Engineering an antibody Fv against a bacterial thioredoxin-like fold protein

A surface that mixes hydrophobic side chains, charged groups and loop backbone poses a chemical problem: a binder must cover the greasy parts without leaving polar groups stripped of water and unpaired. The site considered here, on a bacterial thioredoxin-like fold domain-containing protein, offered such a mixture.

Target sequence: MEIKILGPGCPKCKALYKAVTETVEEMGVSADVKKVEKLDEIIEAGVMLTPGLIINGKVKVTGKVPGKEDIKKYIQQEI

Starting Fv: VH: QVQLVQSGAEVKKPGASVKVSCKAFGYDFTMYFMHWVRQAPGQGLEWVGWIAARVGITNYAQKFQGRVTMTRDTSISTAYMELSRLRSDDTAVYYCARSTVLAPRLDIWGQGTMVTVSS VL: DIQMTQSPSSVSASVGDRVTIACRASESIGSEVNWYQQRPGKAPQLLIYAASSLHSGVPSRFSGSGSGTDFTLTINSLQPEDFATYYCQQYITYRLTFGGGTKLEIK

Structure prediction before any mutation:
């Protein structure tokens, strides 16, 4: 499972990264969690608002940090 | 200089479609999003949707789902908006406007295209 | 979608006056508000972004403030060229919404 956190390292971006990594650990899922911080790569993903959460190439969230239960739901959708 | 130049005014009958073009000058078209915003005579601004110029991903206001299609041709730095099944309350000036990424703001606007729908 | 409510819908004022225009969001949107000016017969122009940041080339008599749900645009020392309609616009989501506009008439 590939999980991408898109954003230039803003406070919301850091918060999303932390929430996702904690949720992956709690669920015991094998996932490759990556940060995508370069502007051209963010634009290539079609994300206008950061942070973005992409799992297995599917955009789950843009522009906000979802709650833990929503993050679990997005990860479960890709299991 | 940075500018957006739109196609000319259109007169259409109810039930027809219209396709408005917006050509970008003076900047890298693929590094921005293009929005479409309309304004009926004497009324306020209404957001129609956006297209990511580089990748062609779109998002439309709920009101226009199923009737609007936004496209672009990056080889000529041009965005398009097509609105189908026109009705008289679609009569408006249609603007294109580019947005910056990450903290979107509509910093450059086209001159507007009047679309008149009458029987 | 997030509703943006502007007040007043119109205002009359004299050259030199200070005018304040309000915009309220239906839910908290942080500082993710832009303001636009539209002169009669012209396309809108960006004035303020991120609630309080002045766009390049905009006169310093314009200012914006607010956060959460309540935002204001202030014009100090109103000039004749400020006769226009003003719109707020939220961008906290990828689906943008505009306020209904405030028409400023100069006596």
């Amino acid at each position: 499972m590939e999980i991408k956190i898109l954003g230039p390292g803003c406070p919301k971006c850091k918060a999303l990264y932390k929430a996702v990594t904690e949720t992956v650990e709690e669920m015991g899922v094998s996932a490759d969690v990556k940060k995508v911080e370069k502007l051209d790569e963010i634009i290539e993903a079609g994300v206008m608002l950061t942070p973005g959460l992409i799992i297995n190439g599917k955009v789950k969230v843009t522009g906000k940090v979802p709650g833990k239960e929503d993050i679990k739901k997005y990860i479960q959708q890709e299991i | 200089q940075v500018q957006l130049v739109q196609s000319g005014a259109e007169v259409k009958k109810p039930g027809a479609s219209v396709k408005v073009s917006c050509k970008a000058f003076g900047y890298d078209f693929t590094m921005y999003f293009m929005h479409w915003v309309r304004q009926a005579p004497g009324q306020g601004l209404e957001w129609v949707g956006w297209i990511a110029a580089r990748v062609g991903i779109t998002n439309y206001a709920q009101k226009f789902q199923g009737r609007v299609t936004m496209t672009r041709d990056t080889s000529i730095s041009t965005a398009y908006m097509e609105l189908s099944r026109l009705r008289s309350d679609d009569t408006a000036v249609y603007y294109c406007a580019r947005s910056t990424v990450l903290a979107p703001r509509l910093d450059i606007w086209g001159q507007g295209t009047m679309v008149t729908v009458s029987s | 979608d997030i509703q943006m409510t502007q007040s007043p819908s119109s205002v009359s004022a004299s050259v030199g006056d200070r005018v304040t225009i309000a915009c309220r969001a239906s839910e908290s949107i942080g500082s993710e508000v832009n303001w636009y000016q539209q002169r009669p017969g012209k396309a809108p122009q960006l004035l303020i972004y991120a609630a309080s940041s002045l766009h390049s080339g905009v006169p310093s008599r314009f200012s914006g403030s607010g956060s959460g749900t309540d935002f204001t645009l202030t014009i100090n020392s109103l000039q004749p060229e400020d006769f226009a309609t003003y719109y707020c616009q939220q961008y906290i989501t990828y689906r943008l919404t505009f306020g209904g506009g405030t028409k400023l008439e100069i006596k």

Residues are numbered sequentially along each chain, and HC and LC mark the antibody's heavy and light chains. All structures and effects on binding were computed, not measured.

At the start, HC F33, H35, W50 and P104 surrounded target M48, while HC M31, V101 and L102 covered a patch that included target L39 and I43. Salt bridges joined HC R54 to target E44 and LC E32 to target K12. Each round began from the best design so far and was judged against it.

Round 1. HC R54→H/L102→Q replaced the arginine paired with target E44 and a leucine that touched target P8, L39 and T50 and made a backbone hydrogen bond to M48. Predicted affinity fell, and both edits were dropped. The variant could not be placed reliably, so lost charge pairing and hydrophobic packing were only plausible causes.

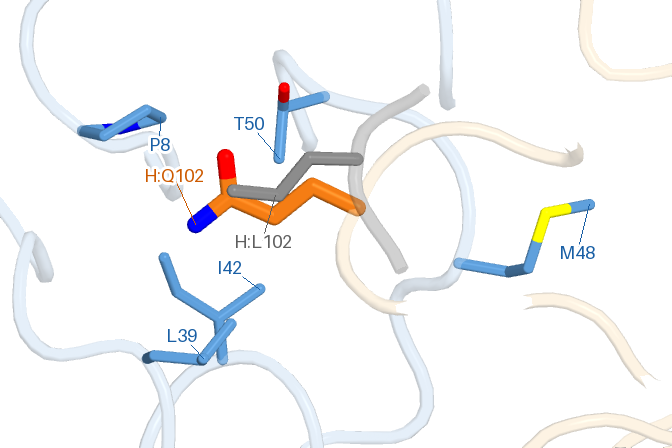
HC L102→Q near target P8, L39 and T50, with the old side chain gray, the new one orange and target residues blue. Each close-up shows one of several predicted models, with close polar atoms joined by dashes; a bond that most other predictions lack is treated as absent in the text.

Round 2. HC F33→H/L102→R changed the same leucine and the ring lying against target G46, V47 and M48. The pair came out behind in the prediction and was discarded. Its binding geometry was uncertain, but polar replacements probably suited one or both of these nonpolar patches poorly.

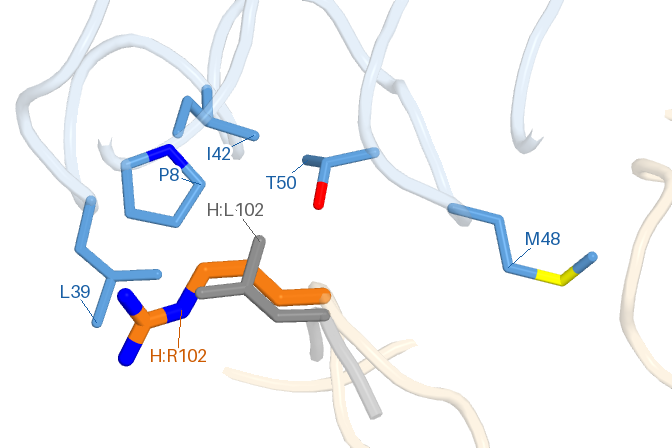
HC L102→R near target P8, L39, I42, M48 and T50.

Round 3. HC F33→N/P104→M altered two residues that together covered the target loop from G46 to L49. This lowered predicted affinity, and neither edit was kept. No dependable structure emerged; losing either the aromatic surface or the proline's rigidity might have been responsible.

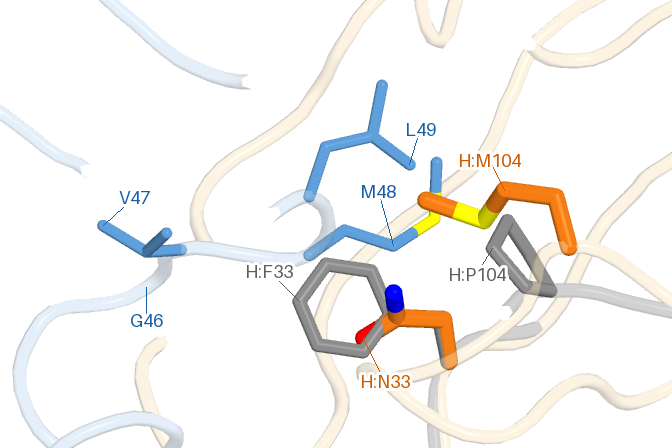
HC F33→N/P104→M laid onto the earlier design's pose, beside target G46 to L49.

Round 4. HC H35→V/I57→M exchanged a histidine resting on target M48 and an isoleucine that grazed target A45 and G46. Predicted affinity was about level, so the starting design stayed. The modelled complex was too uncertain to explain this tolerance.

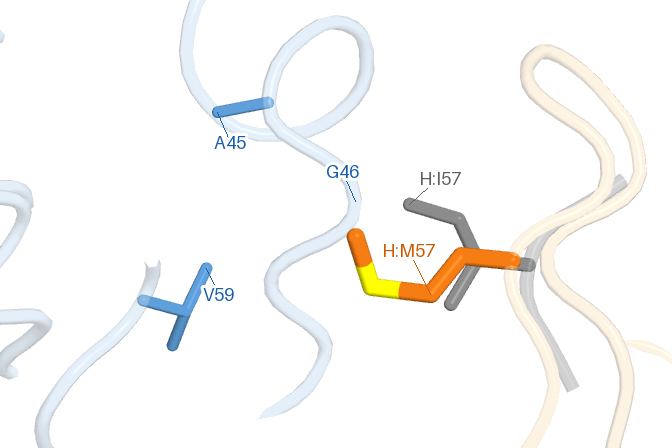
HC I57→M near target A45, G46 and V59.

Round 5. LC Y94→E replaced a tyrosine in only glancing contact with target M48, L49 and T62. Predicted affinity rose sharply, and the edit was carried forward. The glutamate packed against all three, hydrogen-bonding to T62 and to the backbone of M48 and L49, while HC R54 gained a salt bridge to target D40. A carboxylate is a good acceptor for backbone NH groups, and satisfying those in the loop probably explained the gain.

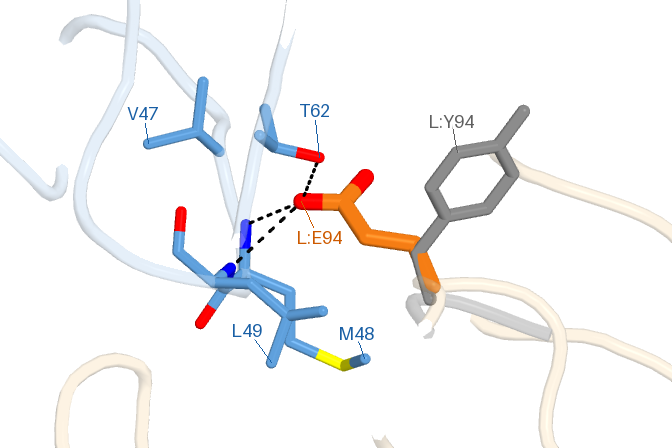
LC Y94→E beside target V47, M48, L49 and T62.

Round 6. LC G30→D added a side chain where glycine had made no lasting contact with the target. The prediction hardly moved, and the edit was not retained. The aspartate did form a salt bridge with target K12, but LC E32 already paired with that lysine, and another ion pair may barely have repaid the cost of shedding water.

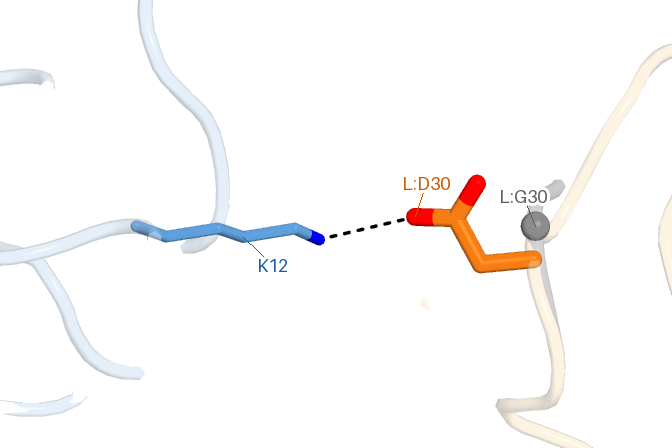
LC G30→D beside target K12.

Round 7. LC G30→D/I92→Y combined that edit with the replacement of an isoleucine that brushed target K12, L49 and G63. The combination came out ahead in the prediction and became the best design so far. LC D30 again paired with target K12, while the tyrosine only skimmed K12 and L49. Comparison with round 6 pointed to the tyrosine, alone or in concert with the aspartate, although its sparse contacts did not explain why.

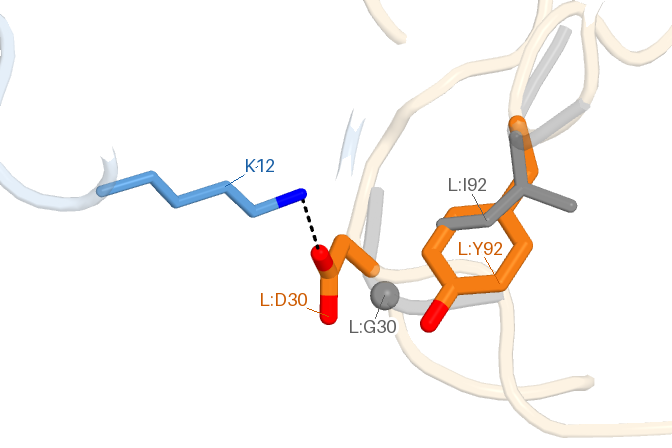
LC G30→D/I92→Y with target K12.

Round 8. HC A52→S/V55→S changed an alanine at the edge of target G46 and a valine packed against target E44. Predicted affinity fell, and the serines were rejected. HC S55 still met target E44 and HC S52 grazed target I43, while packing on target G46 passed from HC F33 to HC I57. Added polarity or this rearrangement may have been costly, but the edits could not be separated.

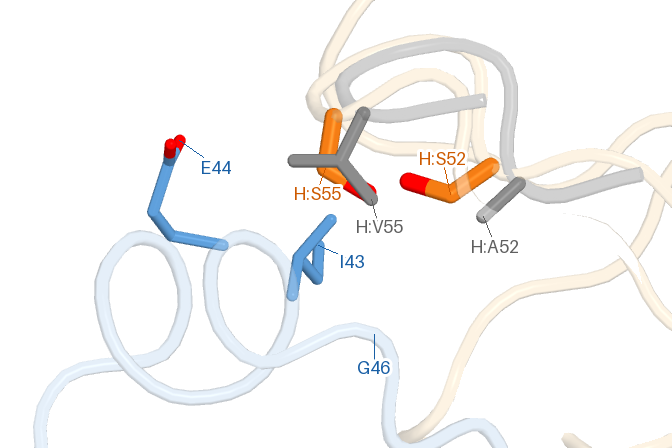
HC A52→S/V55→S near target I43, E44 and G46.

Round 9. HC T100→F enlarged a residue that had lightly touched target M48. With this edit predicted affinity rose, and it was kept. The ring settled against target L39; elsewhere LC Y92 reached target K64 and HC H35 lost its packing on target M48. Fuller burial of the target's hydrophobic leucine was the likely benefit.

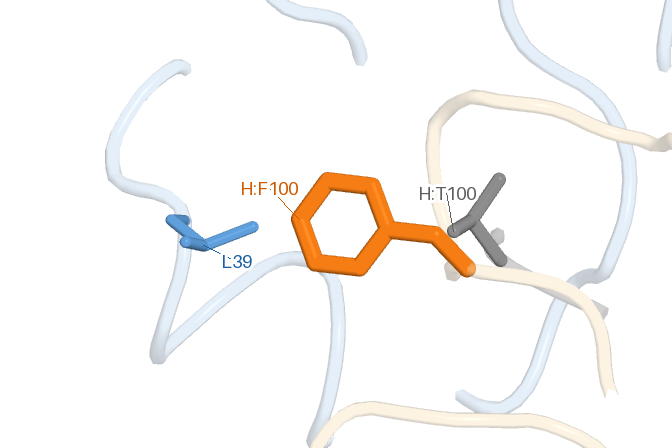
HC T100→F beside target L39.

Round 10. HC S99→T/LC D30→E altered a serine without steady target contact and the aspartate paired with target K12. The variant came out ahead in the prediction, and both edits were adopted. The glutamate preserved the salt bridge, and the threonine just reached target M48. HC H35 regained M48, HC V101 shifted from target I43 to I42 and V47, and HC L102 released I42. Either this repacking or the longer acidic side chain could have helped.

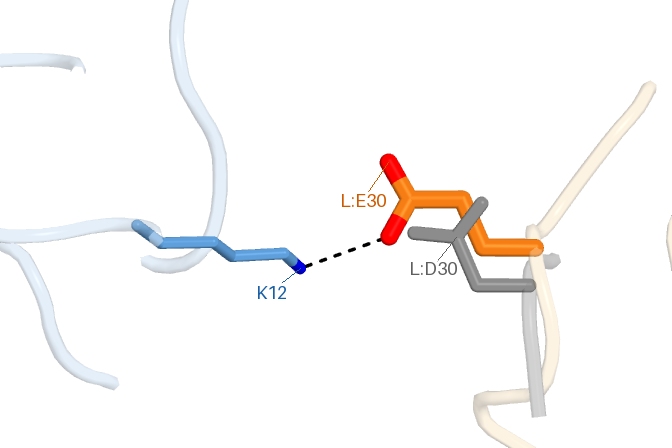
LC D30→E beside target K12.

Round 11. HC A103→P/LC E30→D changed an alanine with no persistent target contact and shortened the acid paired with target K12. Predicted affinity fell, so both edits were set aside. The salt bridge survived and the proline made no steady contact, but HC V101 moved back to target I43, which HC M31 lost. Rounds 10 and 11 were consistent with a preference for glutamate, yet neither isolated it, and proline might instead have strained its loop.

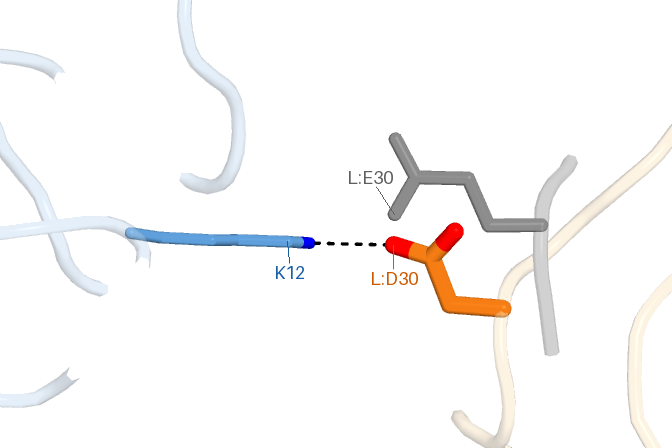
LC E30→D beside target K12.

Round 12. HC A52→H put a ring in place of the methyl group that grazed target G46. It came out behind in the prediction, and alanine stayed. The histidine packed against target I43 and G46 and hydrogen-bonded to the I43 backbone, but HC F33 lost target G46 and HC V101 lost target I42 and V47. As in round 8, a larger, more polar residue here may have disturbed its neighbours.

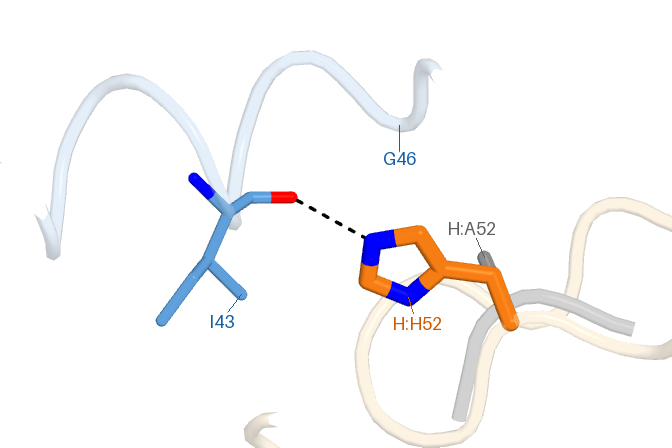
HC A52→H near target I43 and G46.

Round 13. LC E94→R reversed the charge of the residue hydrogen-bonded to target M48, L49 and T62. Predicted affinity fell steeply, and glutamate was retained. Arginine made only marginal contact and none of those bonds, while HC H35 and V101 lost packing on the same target loop. Being a donor, its side chain presumably could not partner backbone NH groups.

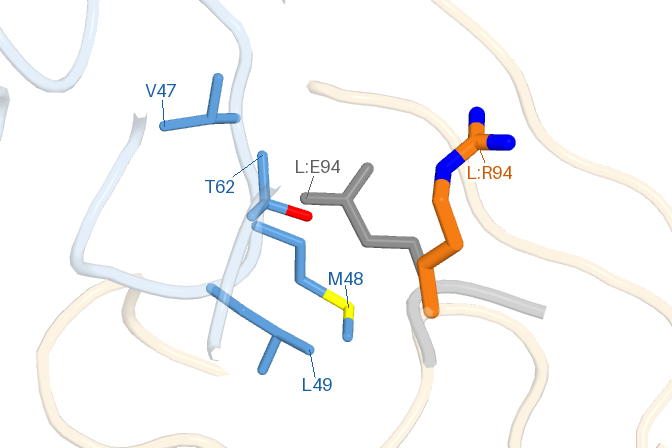
LC E94→R beside target V47, M48, L49 and T62.

Round 14. LC Y91→G removed a ring that had skimmed target L49. Predicted affinity was essentially unchanged, and the edit was not taken up. Glycine remained in faint contact with L49, and LC L96 now packed against target M48. The tyrosine apparently contributed little, or the new contact offset its loss.

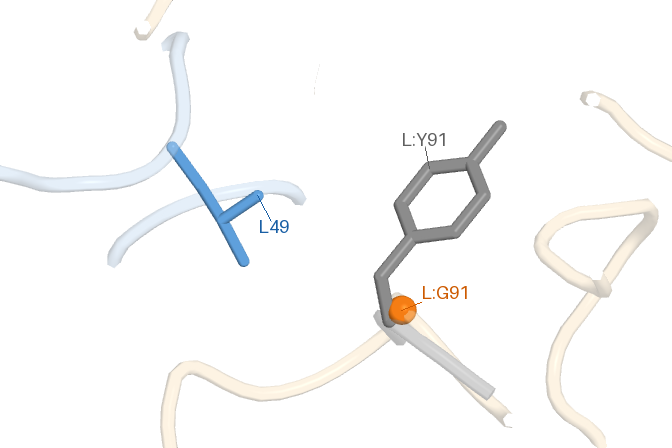
LC Y91→G near target L49.

Round 15. HC F33→L/LC E94→G replaced the ring covering target G46 to M48 and the carboxylate bonded to target M48, L49 and T62. This variant came out far behind in the prediction and was discarded. Its contacts could not be modelled reliably. Loss of the carboxylate would fit rounds 5 and 13, although the leucine may have shared the blame.

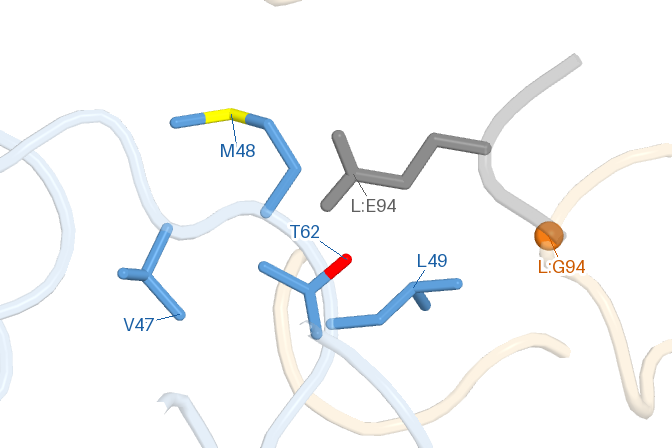
LC E94→G beside target V47, M48, L49 and T62.

The best design overall was that of round 10, carrying HC S99→T/T100→F and LC G30→E/I92→Y/Y94→E. Its predicted affinity was far above that of the start, and its interface was modelled with confidence.

Final Fv: VH: QVQLVQSGAEVKKPGASVKVSCKAFGYDFTMYFMHWVRQAPGQGLEWVGWIAARVGITNYAQKFQGRVTMTRDTSISTAYMELSRLRSDDTAVYYCARTFVLAPRLDIWGQGTMVTVSS VL: DIQMTQSPSSVSASVGDRVTIACRASESIESEVNWYQQRPGKAPQLLIYAASSLHSGVPSRFSGSGSGTDFTLTINSLQPEDFATYYCQQYYTERLTFGGGTKLEIK

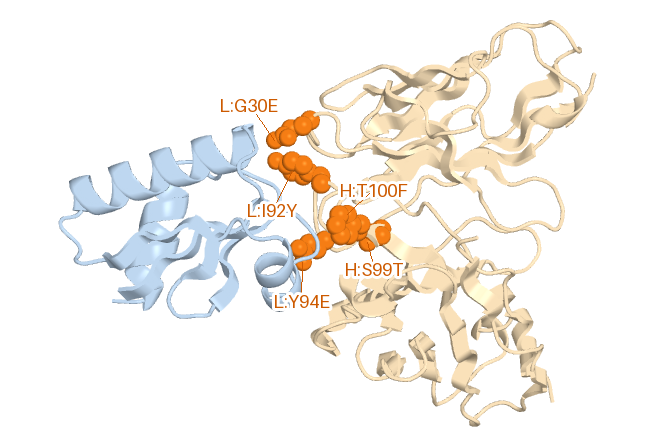
The final complex, with the target pale blue, the antibody pale orange and side chains that differ from the start as orange spheres.

Above all, the predictions favored a carboxylate at LC 94, where glutamate met target T62 and the backbone of M48 and L49; tyrosine and arginine served far less well. Around it they favored hydrophobic cover, with HC F33, V101 and P104 on that target loop and HC F100 and L102 on target L39. At the rim, the preferred design set HC R54 against target D40 and E44, LC E30 and E32 against target K12, and LC Y92 against target K64, although an extra salt bridge alone brought no clear predicted gain. The predictions argued against histidine in place of the small HC A52 and, less certainly because the edits came in pairs, against polar replacements at HC 33, 55 and 102.